Biochemist: A phenylalanine on a strand is the only aromatic residue in the site we are considering on this mRNA interferase from Curtobacterium sp. Leaf261.

The target sequence is: MVIRRGDVHWARLTQTDGLVKRRPVLVVQADRFNRSRIGSVLVVPLTSNTAAGEYPGNVFVPSSVSGLARDSVVTTPEVRSLQRHEVDERIAELPLSLVRDVDRGLRLVLGL

The starting minibinder, of 85 residues, is: NQLPSRYFDKEELRKNLKKPAKDIRVMLSRGFKGNAFSYIEEAIEVAGDPKVTRKLLRIVKRYQKKHGVDLSGIINMIEAALAAQ

The predicted pose of the binder on its target:
């Protein structure tokens, strides 16, 4: 399976209650690392709580762009490190414009 | 056509804009003008075709008129892109 920055995948995430749930995530790890033998992948979850789109640094993604059933928001502060085997099938490739919006959001929330 | 876009297909953009028009209207209806600006800019770049640029301009102008919202920033960008083509 090819993992590329800017793609949306299903992934198995551990929730706050300790249960593992299948959730959509955006790959934010640089492709140099995605092509390496590193066992981990940096991702940001998407949430269907579209009110989160008003939070600085978050990025709204229409359902027609993500291929998900609902409109969603990339929650840039919620960077997660997953094992490569926890990343499942690709759902969509985001437009470069939205990836750039996420880049700005990450720089904002990380202080870069 | 010079920059690869894995989301937009050049020939599909040149053929019809039904999907992009829907995406644009959803972004605008939610108040995300910045998203719409960037999205349209990419579509114009990938298509490389003034016919597509003019159609996108009409879509945005109609939305502005119908909904009474100020989209002059997006309109100015599209007009500048059209003039450069």
């Amino acid at each position: 399976m090819v993992i590329r920055r800017g793609d949306v995948h299903w992934a198995r995430l551990t929730q706050t209650d300790g249960l593992v749930k299948r959730r959509p995530v955006l790959v934010v790890q640089a492709d140099r690392f995605n092509r390496s033998r590193i066992g981990s992948v940096l991702v940001v979850p998407l949430t269907s709580n579209t009110a989160a789109g008003e939070y600085p640094g978050n990025v709204f993604v229409p359902s027609s762009v993500s291929g998900l059933a609902r409109d969603s928001v990339v929650t840039t502060p919620e960077v997660r490190s997953l094992q490569r085997h926890e990343v499942d099938e690709r759902i969509a490739e985001l437009p470069l414009s939205l990836v750039r919006d996420v880049d700005r959001g990450l720089r904002l929330v990380l202080g870069l | 056509n010079q920059l690869p876009s894995r989301y937009f297909d050049k020939e599909e953009l040149r053929k019809n804009l039904k999907k992009p028009a829907k995406d644009i209207r959803v972004m605008l209806s939610r108040g995300f003008k910045g998203n719409a600006f960037s999205y349209i800019e990419e579509a114009i770049e990938v298509a490389g075709d003034p016919k597509v640029t003019r159609k996108l301009l009409r879509i945005v102008k109609r939305y502005q008129k119908k909904h009474g919202v100020d989209l002059s920033g997006i309109i100015n960008m599209i007009e500048a892109a059209l003039a450069a083509q």

What kind of evidence do we have?

Structural biologist: Every structure and every effect on binding is computed, and none is measured. The starting binder cannot be placed on the target with confidence.

Biochemist: Characterise the outcome of the binder replacements Y7F+D23W.

Structural biologist: Predicted binding is impaired. A loop tyrosine loses its hydroxyl and a helix 2 aspartate becomes a bulky aromatic. Neither design docks reliably, so contacts offer no explanation.

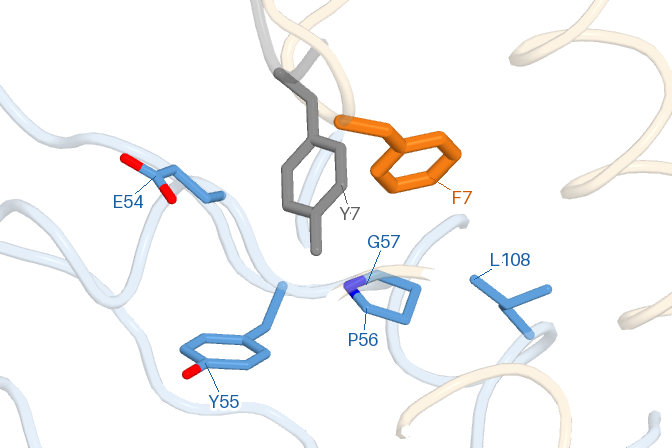
Y7F near target Y55 and P56, with the old binder overlaid on the new pose; close-ups show old side chains gray, new ones orange and target residues blue. Each close-up shows one of several predicted models, with close polar atoms joined by dashes; some don't hold up in repeat predictions, and the text doesn't count them.

Biochemist: Does F32L+E42N undermine the running best?

Structural biologist: Yes, in the prediction. The pair removes a loop aromatic and a helix 3 negative charge, and the placement stays uncertain.

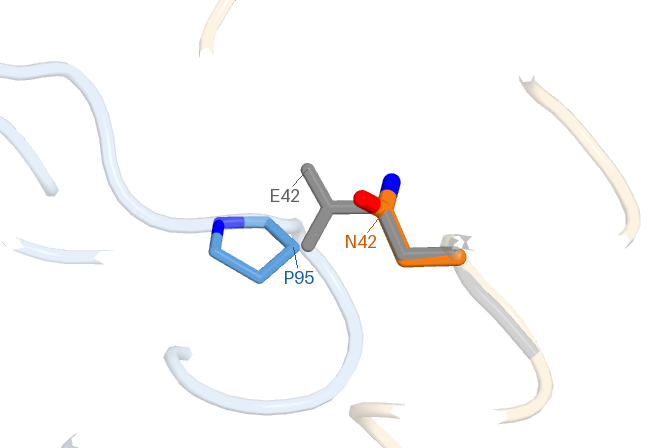
E42N near target P95, with the old binder overlaid on the new pose.

Biochemist: Tell me what E42Q does to affinity.

Structural biologist: It lowers predicted affinity. Glutamine keeps glutamate's length without its charge. The charge may matter, but there is no trustworthy interface to inspect.

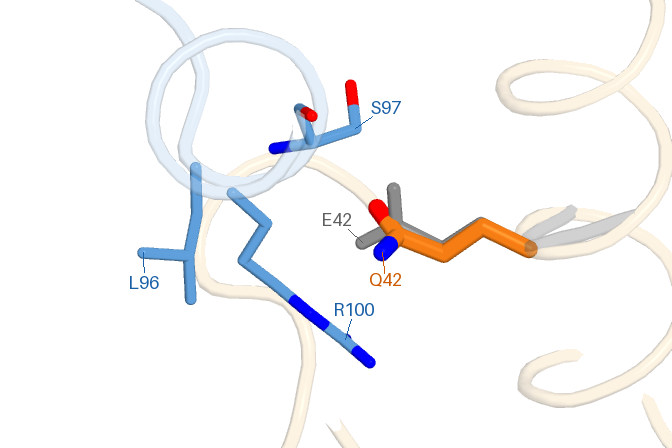
E42Q near target L96, S97 and R100, with the old binder overlaid on the new pose.

Biochemist: How does D23H fare?

Structural biologist: Modelled binding is impaired. Histidine replaces a small acid on helix 2 with a ring, and the pose remains unresolved. We keep the starting sequence.

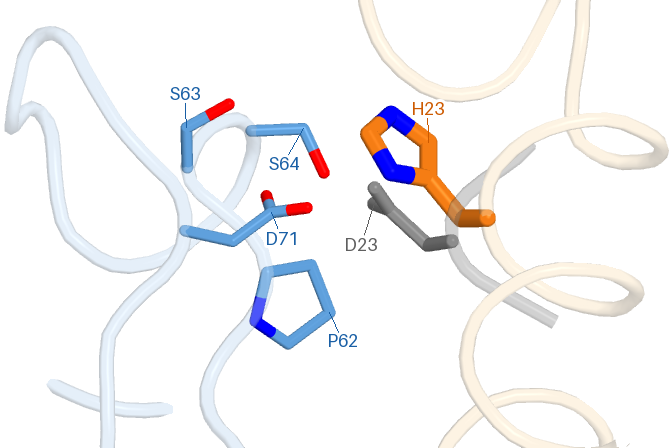
D23H near target P62, S63 and S64, with the old binder overlaid on the new pose.

Biochemist: Does N35S+V69K set the design back?

Structural biologist: No, it improves predicted binding, and a credible pose appears. Binder S35, on helix 3, grazes target F60, L98 and D101, while loop residue K69 makes no lasting contact. The smaller serine may let the helix settle closer, though either replacement could be responsible. Both enter the running best.

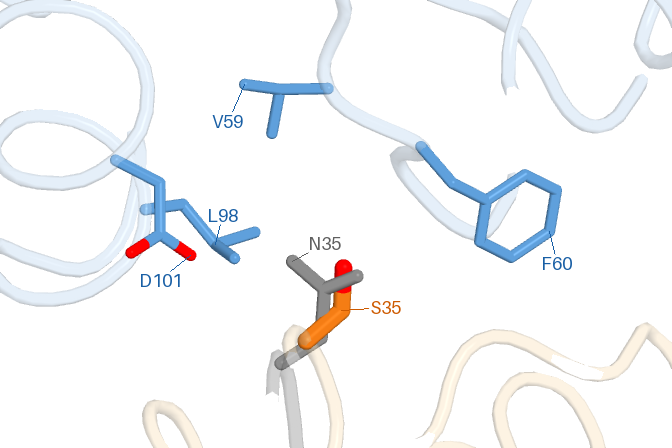
N35S beside target F60, L98 and D101.

Biochemist: What does K65E do to affinity?

Structural biologist: Predicted affinity is essentially unchanged. This helix 4 position has no persistent target contact with either charge. Elsewhere, binder V26 gains contact with target P62, and binder K19 stops resting against target S64. We retain the lysine.

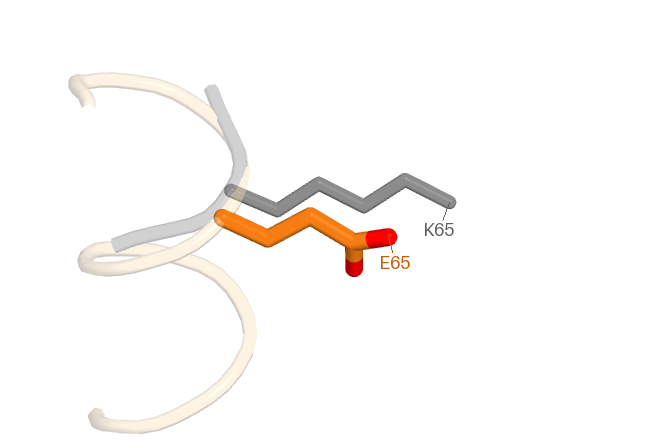
K65E, with no target residue near enough to draw.

Biochemist: Characterise the outcome of R6K+E42K.

Structural biologist: Predicted binding is severely impaired, and the pose becomes unreliable. Binder R6, in a loop, only brushes target E93 in the running best. Binder E42, however, lies against target P95, L96 and S97, hydrogen-bonding to the backbone of the last two and to the serine itself. A carboxylate can accept hydrogen bonds from backbone amides and lysine cannot, which makes E42K the likelier cause, though it is not isolated.

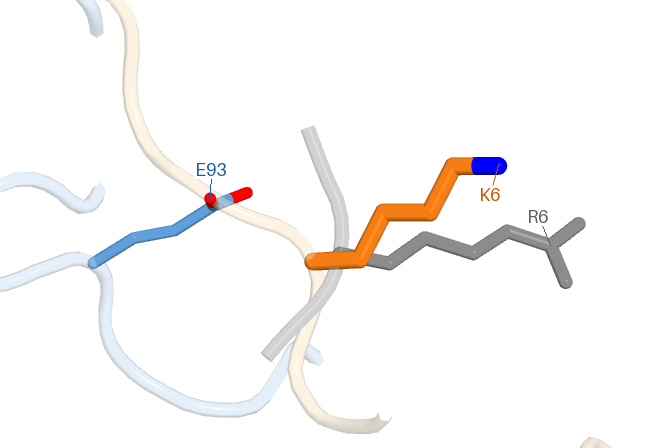
R6K near target E93, with the variant overlaid on the earlier pose.

Biochemist: Does Q2R+E42Y undermine what the running best does well?

Structural biologist: Yes, by prediction it does. Binder Q2, in the opening loop, has no regular partner to lose. Tyrosine at 42 is bulky and neutral, probably a poor substitute in glutamate's hydrogen bonds, and the variant no longer docks convincingly.

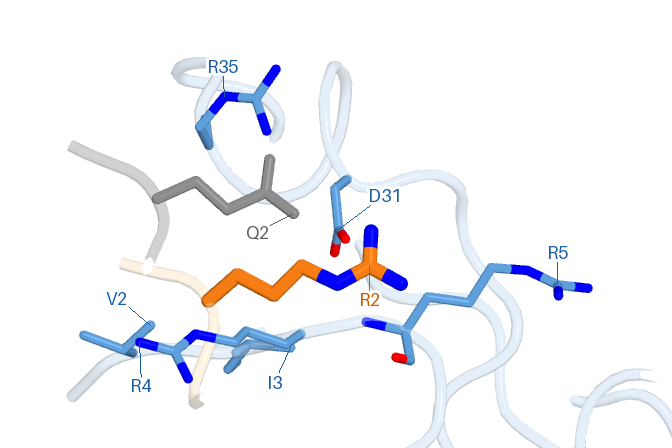
Q2R near target R4, R5 and D31, with the variant overlaid on the earlier pose.

Biochemist: Tell me what L3D+R6K does to affinity.

Structural biologist: It lowers expected affinity and leaves the placement uncertain. Binder L3, also in that loop, has no stable contact, and R6 only its light one with target E93. Both variants carrying R6K fare worse, so arginine may matter, but each has a second replacement.

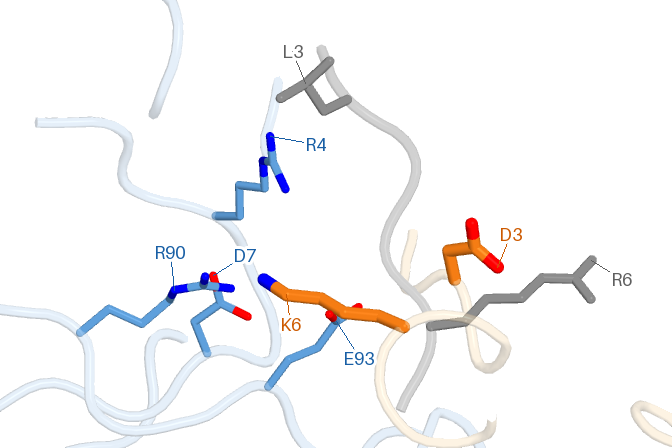
R6K from L3D+R6K, near target R4, D7, R90 and E93, with the variant overlaid on the earlier pose.

Biochemist: How does Y7F fare alone?

Structural biologist: Modelled binding is about the same. Either ring nestles against target V65, L94 and P95, suggesting that this nonpolar patch needs no hydroxyl. Binder V26 again picks up target P62. The tyrosine stays.

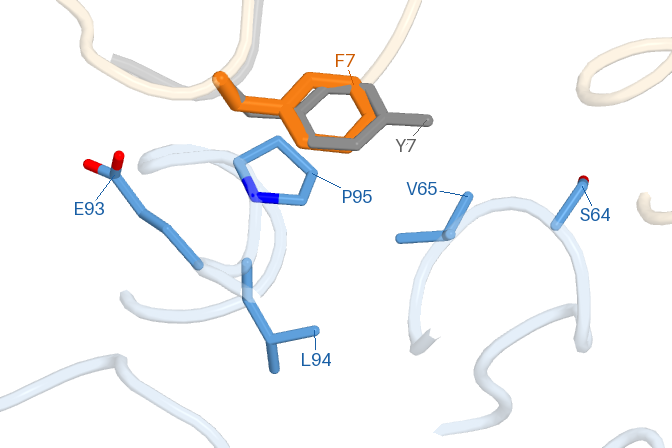
Y7F beside target V65, L94 and P95.

Biochemist: Does P4R+V26A undermine the running best?

Structural biologist: No, it builds on it in the prediction. Binder position 4, a loop site previously without a partner, now skims target L96. On helix 2, valine lies against target F60, whereas alanine meets P62. The binder also gains contacts from S5 to target L96, K22 to S64 and M27 to L98, while losing K19's packing against S64 and S38's backbone hydrogen bond to S97. The smaller side chain may let helix 2 reseat, but the credit cannot be divided. Both replacements carry forward.

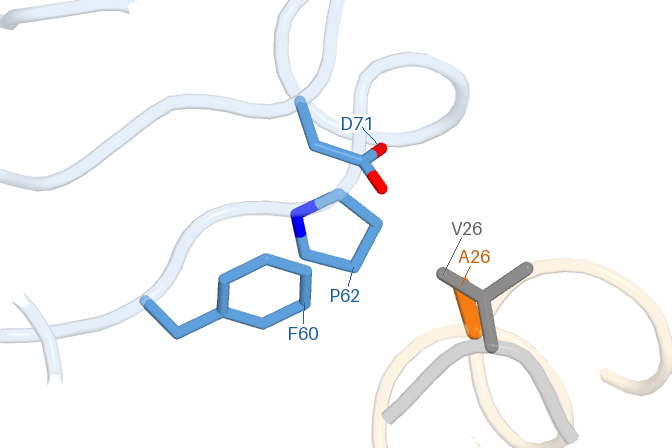
V26A beside target F60, P62 and D71.

Biochemist: What does F32L+E42Q do to affinity?

Structural biologist: It sharply lowers predicted affinity, and no dependable pose remains. Binder F32 covers target G53 and F60, and leucine lacks its flat face. Glutamine probably weakens the hydrogen bonds that binder E42 makes to target L96 and S97. That fits the earlier result for E42Q alone, but both losses may contribute here.

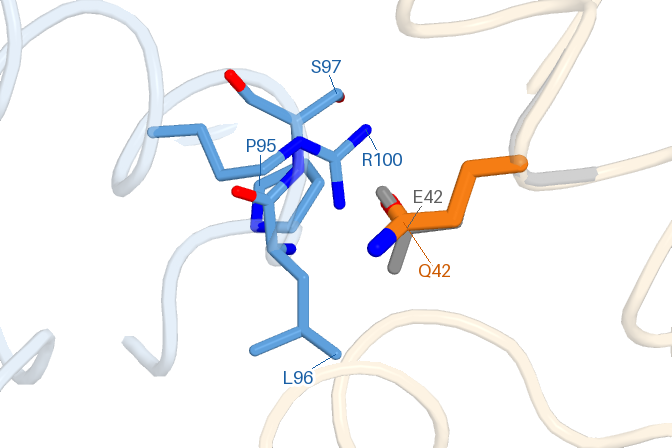
E42Q near target P95, L96 and S97, with the variant overlaid on the earlier pose.

Biochemist: Characterise the outcome of R30F+F32W.

Structural biologist: Predicted binding is greatly impaired, with no reliable docking. Binder R30, on helix 2, hydrogen-bonds to target T50, lies along T50 and F60, and forms a salt bridge with D71. Phenylalanine can supply neither polar interaction. Tryptophan at 32 may also crowd target G53 and F60, though the two effects cannot be separated.

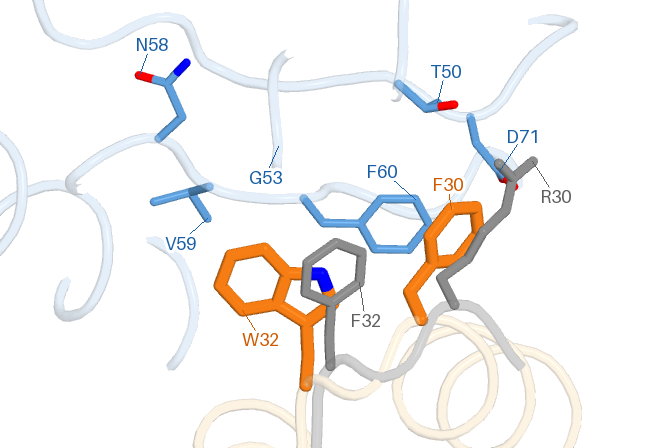
R30F+F32W near target T50, G53, F60 and D71.

Biochemist: Does K19L cost the running best anything?

Structural biologist: No, it keeps pace in the prediction. This helix 2 residue trades a hydrogen bond to the target's S64 backbone for packing against the same serine, and binder S5 loses contact with target L96. The exchange seems roughly even, and K19 stays.

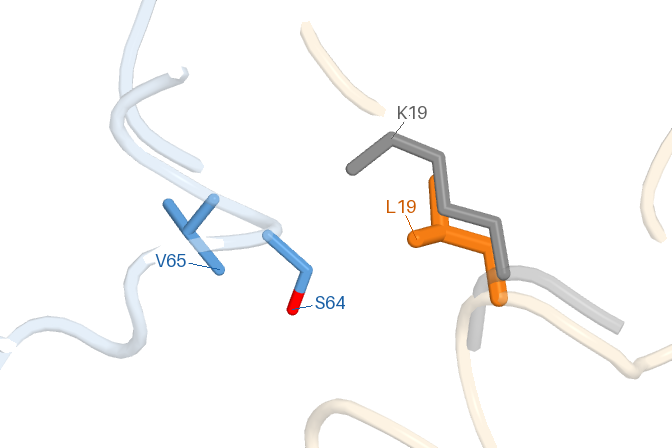
K19L beside target S64 and V65.

Biochemist: Tell me what S38Q does to affinity.

Structural biologist: It lowers predicted affinity steeply. Binder S38, on helix 3, sits against target S97, and with glutamine the pose can no longer be trusted. This is a single replacement, so the position itself matters. I infer that there is too little room for the longer side chain.

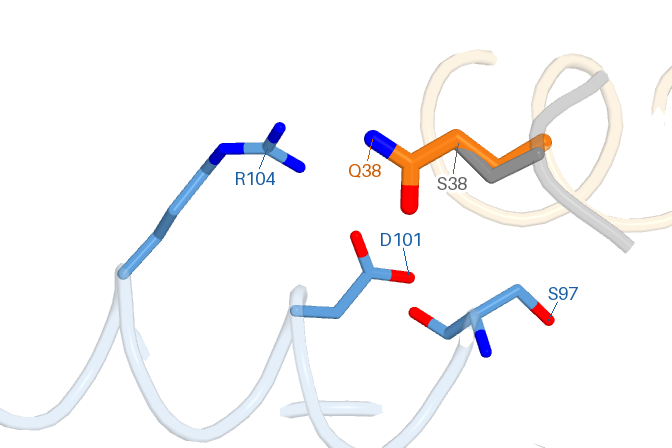
S38Q near target S97, D101 and R104.

Biochemist: How does M27F fare?

Structural biologist: Modelled binding improves. On helix 2, methionine and phenylalanine both contact target F60, P62 and L98. With the same partners, the gain plausibly comes from a broad, rigid ring fitting that hydrophobic patch better than a flexible chain. F27 joins the running best.

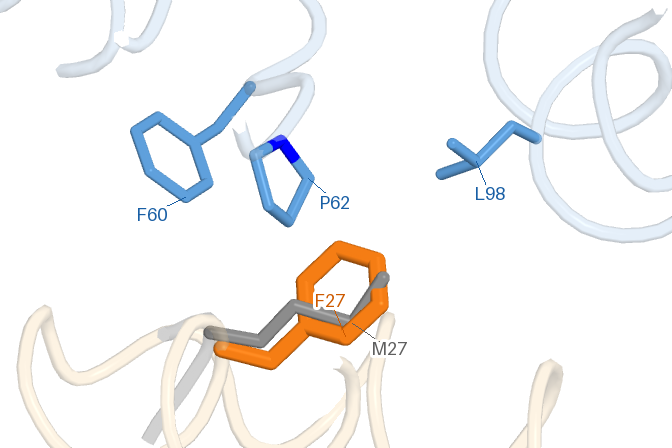
M27F beside target F60, P62 and L98.

Biochemist: Does G34A+K55R undermine the running best?

Structural biologist: No, it adds to predicted binding, and both are kept. Neither position holds a target contact before or after, so contacts do not explain the gain. Alanine favors helices more than glycine and might steady helix 3, but the helix 4 replacement K55R could also contribute.

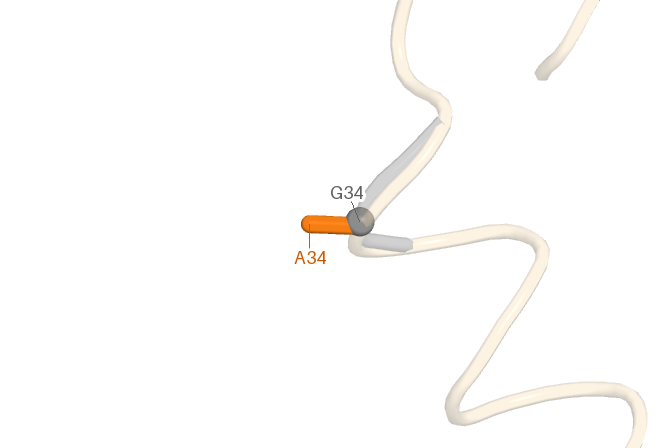
G34A, with no target residue near enough to draw.

Biochemist: Which design comes out best overall?

Structural biologist: That last one, carrying P4R+V26A+M27F+G34A+N35S+K55R+V69K. It has a confident modelled interface, and its predicted binding is far better than the start's.

Its sequence is: NQLRSRYFDKEELRKNLKKPAKDIRAFLSRGFKASAFSYIEEAIEVAGDPKVTRRLLRIVKRYQKKHGKDLSGIINMIEAALAAQ

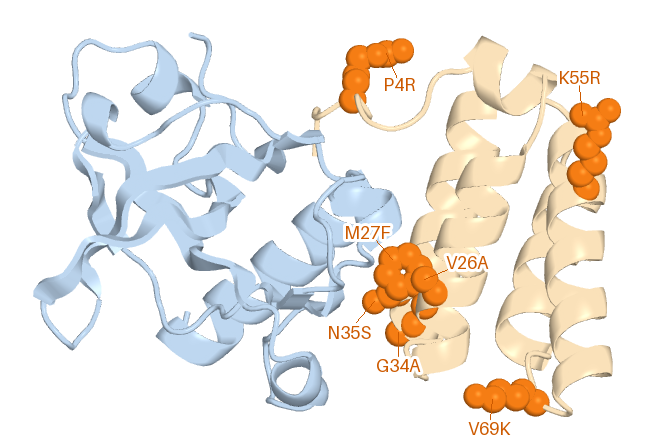
The final complex, with the target pale blue, the binder pale orange and side chains that differ from the start as orange spheres.

Biochemist: What does this target want from a binder?

Structural biologist: The predictions favor hydrophobic cover around target F60, P62 and L98, with phenylalanine at binder positions 27 and 32 and a small alanine at 26 alongside. A second nonpolar patch takes an aromatic ring at binder position 7, against target V65, L94 and P95, with binder Y39 also touching P95.

Around those patches, they favor glutamate at binder 42 for the target's L96 and S97 backbone, and arginine at 30 for target T50 and D71. Small serines suit binder positions 35, which hydrogen-bonds to target D101, and 38. In the final model, binder R6 forms salt bridges with target D7 and E93, despite nearby target R4 and R90. Binder K19, K22 and D23 gather around target S64.

The predictions argue against lengthening binder S38 or replacing E42. They also discourage changing R6, R30 or F32, although that evidence comes only from paired replacements, and putting a ring at 23, which is tried only before a reliable pose appears.